The target is the bacterial DUF4926 domain-containing protein.

Target sequence: MIAEHDTVVLTTAIAEHGLQAGDVGTVVHAYPDAQAFEVEFVSGDGSTVAVVTVEAGGVRPVAGSEILHVRNLPAST
Starting design, VH and VL, each numbered sequentially from its first residue: VH: QVQLVQSGAEVKKPGSSVKVSCKASGYTLTDYSTHWVRQAPGQGLEWIGWINTFYGETEYNEKFKGKATITADESTNTAYMELSSLRSEDTAVYYCARTSAPPKLDYWGQGTLVTVSS VL: DIQMTQSPSTLSASVGDRVTITCRSSQSLSNYYGKNFLEWYQQKPGKAPKLLIYKASNLQSGVPARFSGSGSGTEFTLTISSLQPDDFATYYCFQNKSTPVTFGQGTKVEVK

Nothing here was measured: the structures are computed, and each binding change reflects how favorably a structure prediction model judged that variant's interface.

The first variant carried one mutation in the third CDR of VL, leucine in place of Val101. It is predicted to be deleterious, so the starting design remained the best design so far. Val101 packed against target Pro32, and the leucine did the same, while VH Trp50 gained a hydrogen bond to the backbone of Pro32. The listed contacts therefore do not explain the loss; the extra bulk may fit less well.

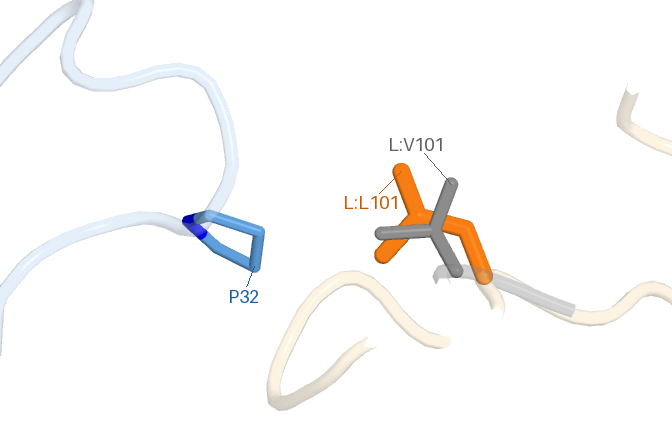
VL Val101 to leucine beside target Pro32, with the old side chain in gray, the new one in orange and the target in blue. Throughout, dashed lines are the polar contacts of just the one model drawn; only those that persist from model to model count as bonds in the text.

The next variant made two mutations in VH: tryptophan in place of Tyr55 in the second CDR, and tryptophan in place of Pro103 in the third. Together they are expected to hurt binding, and the starting design was kept. Tyr55 had packed on target Met1, Ala34 and Ala56, and Pro103 on target Tyr31 and Ala36. Both tryptophans made more contacts than the residues they replaced, including hydrogen bonds to the backbone of Ala34 and to Asp33. However, neighboring VH Phe54 lost its packing on target Ala56 and Gly57. Perhaps the added bulk disturbed its surroundings, though the pair cannot be separated.

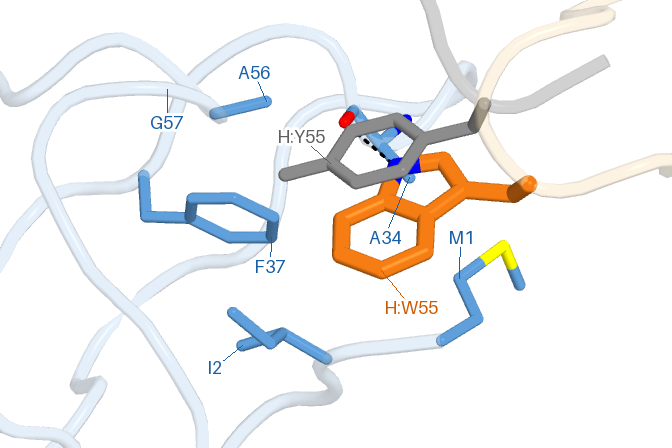
VH Tyr55 to tryptophan, near target Met1, Ile2, Ala34, Phe37, Ala56 and Gly57.

Serine in place of VH His35, in the first CDR, was then combined with tyrosine in place of VH Ala101, in the third. Predicted affinity is lower, and the best design so far did not change. His35 had hydrogen bonded to and packed on target Asp33, while Ala101 packed on target Glu55. Neither new side chain was placed reliably by the model. A plausible reading is that serine is too small to replace histidine's contacts, but the tyrosine may share the blame.

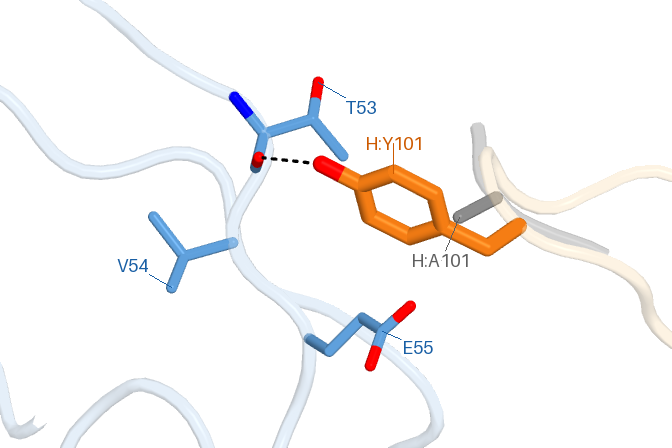
VH Ala101 to tyrosine, near target Thr53, Val54 and Glu55.

Another variant tested VH position 35 alone, with arginine in place of His35. This too is disfavored by the calculation, and the starting design was retained. A positive charge might seem well suited to target Asp33, the partner of His35, yet the model could not settle on a position for the arginine. Its length and flexibility may outweigh the attraction between charges.

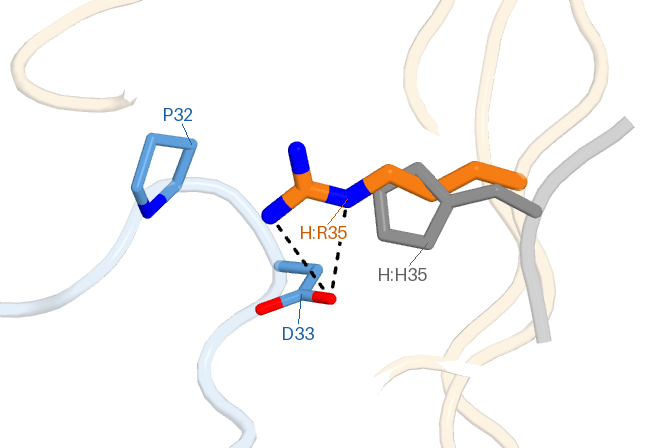
VH His35 to arginine, near target Pro32 and Asp33.

In the first CDR of VL, leucine was put in place of Lys35. The mutation is predicted to be beneficial, and this variant became the best design so far. Lys35 had formed a salt bridge with target Glu38; Leu35 packs on that same residue instead. Because VL Lys55 also forms a salt bridge with Glu38, the acid still has a positive partner, which may be why a nonpolar side chain is tolerated, and even preferred, at position 35.

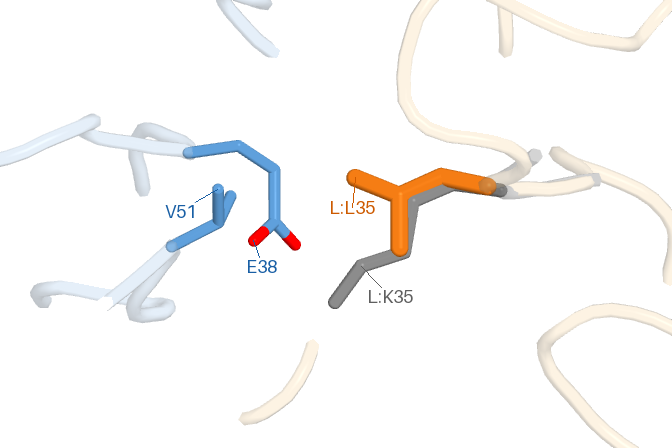
VL Lys35 to leucine, near target Glu38 and Val51.

Working from the Leu35 design, the following variant paired lysine in place of VH Tyr32 with tryptophan in place of VL Phe37, both in first CDRs. The pair is expected to hurt, so the Leu35 design stayed in front. VH Tyr32 had packed on target Gln35; the lysine formed a salt bridge with target Glu55 instead. VL Phe37 had packed on target His29 and Tyr31, and the tryptophan kept both contacts and added a hydrogen bond to Tyr31. On paper this looks like a gain, so the contacts leave the result unexplained.

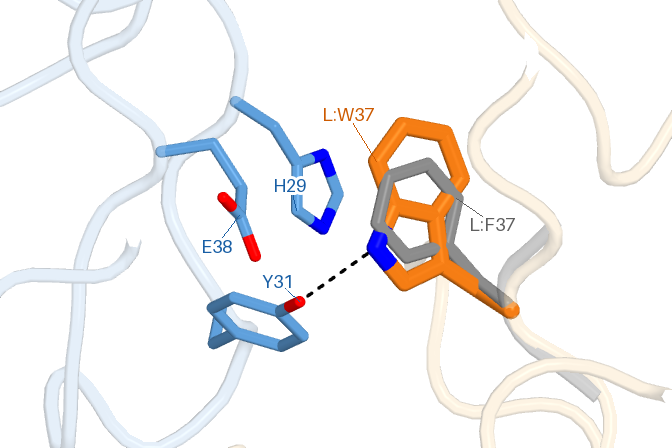
VL Phe37 to tryptophan, near target His29, Tyr31 and Glu38.

Isoleucine in place of VH Pro103 came next, as a single mutation. It is predicted to be strongly deleterious, and the Leu35 design was kept. Pro103 packed on target Tyr31 and Ala36. Isoleucine held on to Tyr31 and reached Pro32 and Asp33, but lost Ala36, and VH Thr99 no longer packed on Asp33. Proline's rigidity may help to hold this loop in shape, something that a flexible side chain of similar polarity would not replace.

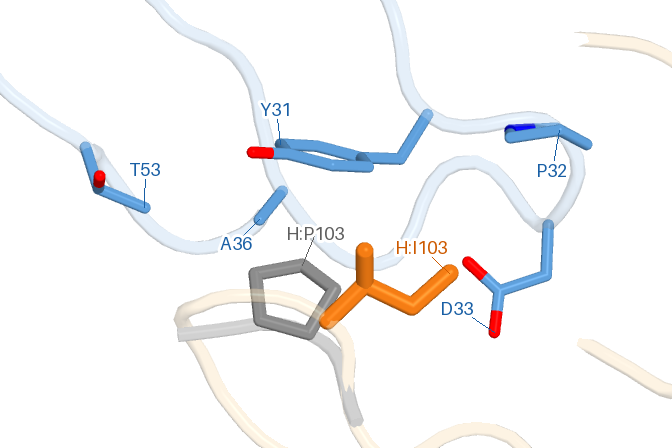
VH Pro103 to isoleucine, near target Tyr31, Pro32, Asp33, Ala36 and Thr53.

Two mutations were then joined across the chains: tyrosine in place of VH Phe54 and glutamine in place of VL Tyr33. Predicted affinity is lower, and the best design so far was unchanged. Tyr54 packed on target Ala56 and Gly57 just as Phe54 had. VL Tyr33, by contrast, had packed on target Val28, Glu40 and Val51 and hydrogen bonded to Glu40; glutamine kept only Val28. The loss of aromatic surface there is the more visible change, although the variant does not isolate it.

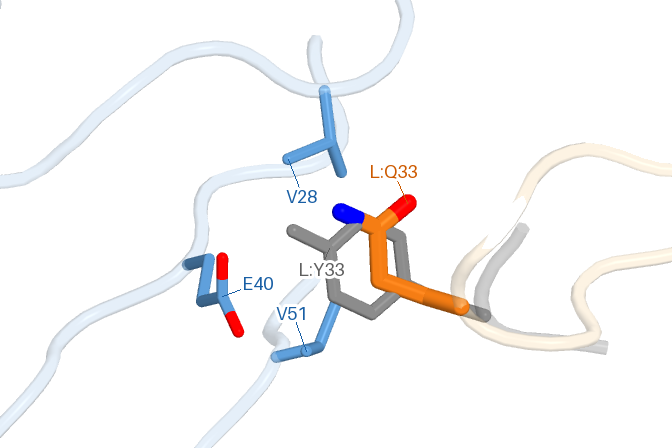
VL Tyr33 to glutamine, near target Val28, Glu40 and Val51.

Aspartate in place of VH Asn52 was combined with tyrosine in place of VL Asn31. The calculation disfavors this variant heavily, and it was not carried forward. Asn52 had hydrogen bonded to the backbone of target Asp33 and Ala34, whereas VL Asn31 made only slight contact with target Val28 and His29. Neither replacement was confidently positioned. Placing a negative charge close to target Asp33 would be expected to cause repulsion, though the tyrosine may also have contributed.

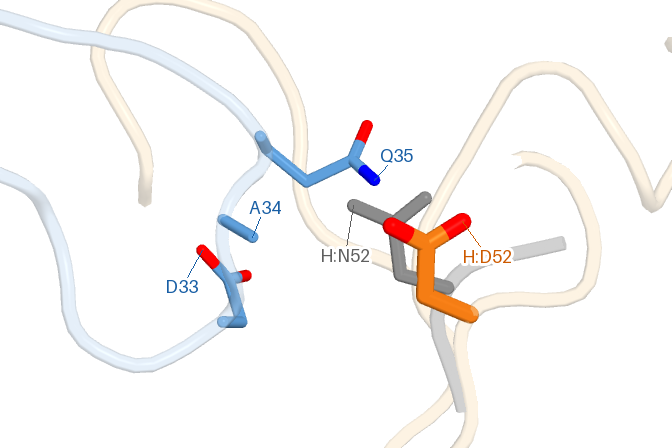
VH Asn52 to aspartate, near target Asp33, Ala34 and Gln35.

Arginine was next put in place of both VH Tyr55 and VH Pro103. The double mutation is predicted to be severely deleterious, leaving the Leu35 design as the best so far. Tyr55 had packed on target Met1, Ala34, Phe37 and Ala56, and Pro103 on Tyr31 and Ala36. The model placed neither arginine with confidence. Long, charged side chains seem poorly matched to these largely nonpolar contacts, but the share of each is unknown.

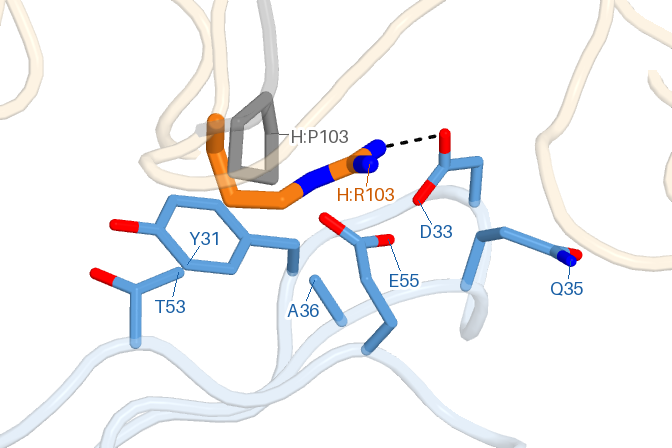
VH Pro103 to arginine, near target Tyr31, Asp33, Gln35, Ala36, Thr53 and Glu55.

A further VH pair put alanine in place of Glu57 and proline in place of Ala101. It is predicted to be neutral, and with no gain the best design so far was kept. Glu57 had packed on target Met1, and the alanine lost any steady contact with the target. Pro101 packed on target Glu55, as Ala101 had. The Met1 contact may contribute little, unless the two mutations offset each other.

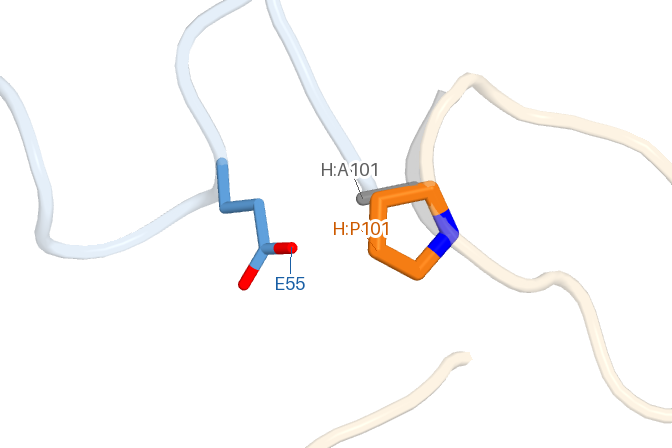
VH Ala101 to proline, near target Glu55.

In the third CDR of VH, histidine then took the place of Ser100. This mutation is expected to hurt, and the Leu35 design remained the reference. Both the serine and the histidine only grazed target Gln35, while VH Tyr55 gained a hydrogen bond to the backbone of target Ala56. Nothing in these contacts accounts for the decline.

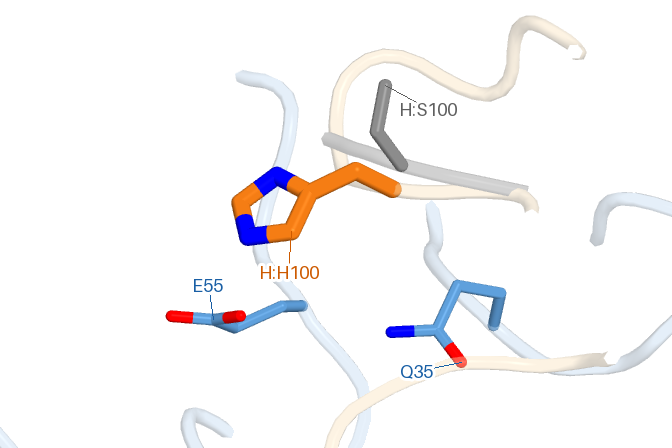
VH Ser100 to histidine, near target Gln35 and Glu55.

Back in VL, asparagine in place of Leu35 was tested together with arginine in place of Lys97. Predicted affinity is much lower, and the variant was set aside. Leu35 had packed on target Glu38, which the asparagine hardly touched. Lys97 had only slight contact with target His29 and Pro32, whereas the arginine packed on His29. Losing the nonpolar side chain at position 35 may matter, but the arginine was present too.

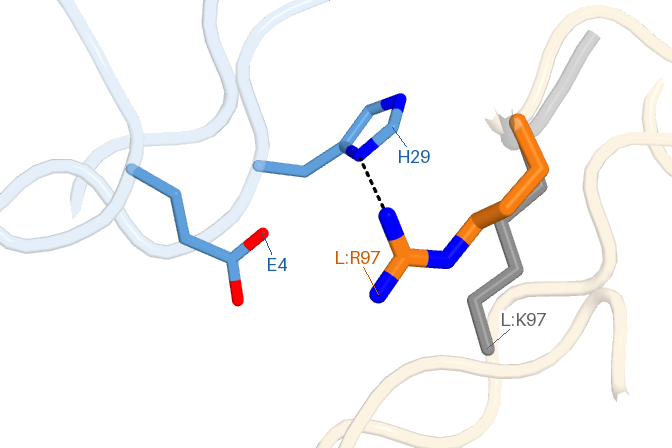
VL Lys97 to arginine, near target Glu4 and His29.

Position 37 of VL was revisited on its own, with tyrosine in place of Phe37. The change is disfavored by the calculation, so phenylalanine stayed. Both residues packed on target His29 and Tyr31. The only chemical difference is a hydroxyl group, which suggests that added polarity is unwelcome here, though the contacts do not show why.

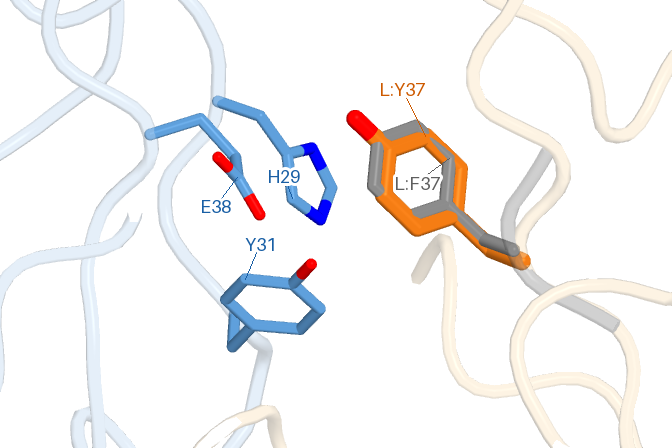
VL Phe37 to tyrosine, near target His29, Tyr31 and Glu38.

Isoleucine in place of VH Trp50, in the second CDR, was another single mutation. It is predicted to be highly deleterious, and the tryptophan was retained. Trp50 packed on target Pro32 and Asp33, but the isoleucine could not be placed with confidence. The likely reason is the loss of a broad aromatic surface that a smaller aliphatic side chain cannot replace.

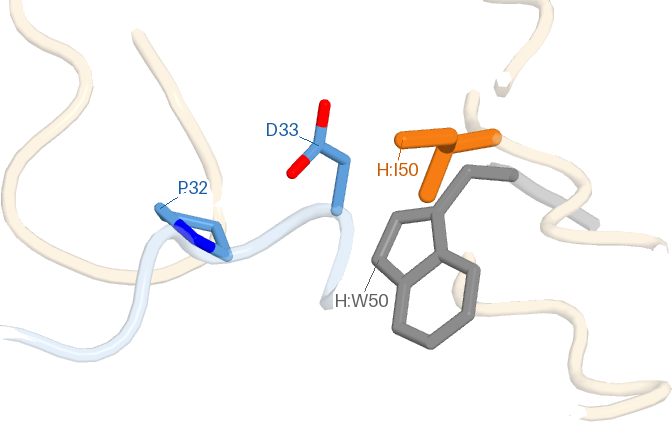
VH Trp50 to isoleucine, near target Pro32 and Asp33.

The following variant had tyrosine in place of VL Asn96, in the third CDR. Its predicted affinity is lower, and the best design so far still stood. Asn96 packed on target Tyr31; the tyrosine packed on Tyr31 and Pro32 and hydrogen bonded to Asp33. Meanwhile VH Ser33 exchanged its hydrogen bond to the backbone of Asp33 for one to the side chain. More contacts did not bring a better prediction, and the larger side chain may have disturbed its neighbors.

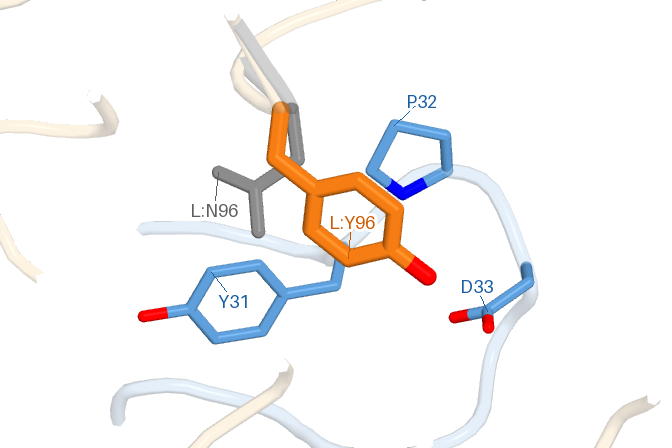
VL Asn96 to tyrosine, near target Tyr31, Pro32 and Asp33.

Two positions seen earlier were then changed together: arginine in place of VH Tyr55 and glutamine in place of VL Tyr33. The combination is predicted to be deleterious, and both tyrosines were kept. Arg55 retained only Ala34 of the four target residues that Tyr55 had packed on, and VH Phe54 moved from Ala56 and Gly57 to Gln35. Gln33 again kept Val28 but lost Glu40 and Val51. Aromatic surface was lost at both sites, a likely though unseparated cause.

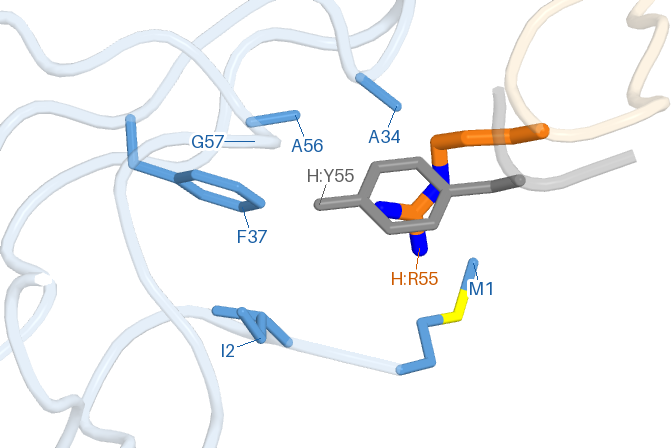
VH Tyr55 to arginine, near target Met1, Ile2, Ala34, Phe37, Ala56 and Gly57.

Alanine in place of VH Ser33 was paired with asparagine in place of VL Thr99. The pair is favored by the calculation, and this variant became the new best design. Ser33 had used its side chain to hydrogen bond to the backbone of target Asp33; alanine lost that bond but kept the packing on Asp33 and its own backbone hydrogen bond to Gln35. VL Thr99 had barely met target Pro32, whereas Asn99 packed on it and hydrogen bonded to its backbone. The new contacts at position 99 may explain the gain, but neither mutation was tested alone.

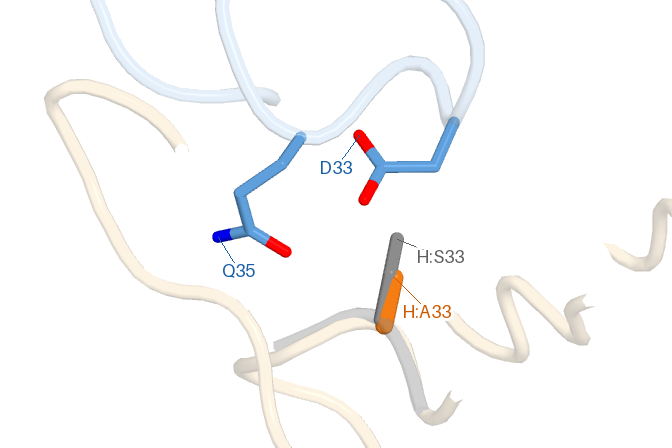
VH Ser33 to alanine, near target Asp33 and Gln35.

This last variant is the best overall. It joins VL Leu35 with VH Ala33 and VL Asn99, and its predicted binding is far better than that of the starting design, with moderate confidence in the modelled interface.

Final design, VH and VL: VH: QVQLVQSGAEVKKPGSSVKVSCKASGYTLTDYATHWVRQAPGQGLEWIGWINTFYGETEYNEKFKGKATITADESTNTAYMELSSLRSEDTAVYYCARTSAPPKLDYWGQGTLVTVSS VL: DIQMTQSPSTLSASVGDRVTITCRSSQSLSNYYGLNFLEWYQQKPGKAPKLLIYKASNLQSGVPARFSGSGSGTEFTLTISSLQPDDFATYYCFQNKSNPVTFGQGTKVEVK

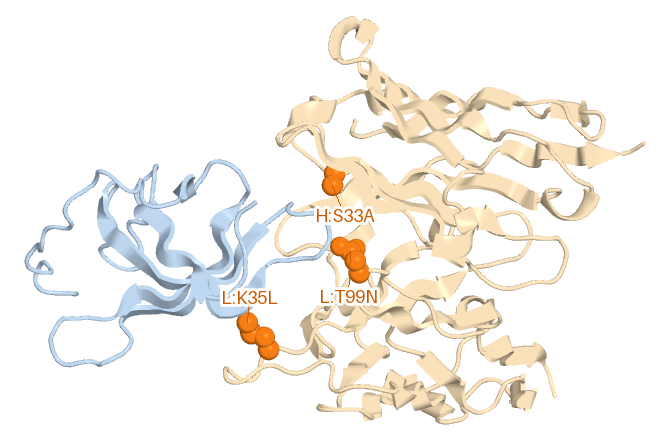
The whole final complex, with the target in pale blue, the binder in pale orange and the side chains that differ from the start as orange spheres.

What does this target want from a binder? Around target Pro32 and Asp33, the predictions favor a broad aromatic side chain at VH 50 and histidine at VH 35, where arginine did worse alone and serine did worse in a pair. Asparagine at VH 52 supplies hydrogen bonds to the target backbone; aspartate there is best avoided, with some doubt because it was tested in company. Proline at VH 103 suits the patch formed by target Tyr31 and Ala36, and isoleucine alone was costly.

Tyrosine is the safest choice at VH 55 and VL 33, since every variant that changed either one was predicted to be worse, though always alongside another mutation. On the VL side, phenylalanine at position 37 is preferred to tyrosine, and leucine at position 35 is preferred to lysine while Lys55 still pairs with target Glu38. Asparagine at VL 99, facing Pro32, is promising but was tested only together with VH Ala33. Above all, a longer list of contacts is not a reliable guide: several larger side chains gained contacts and were still predicted to bind less well.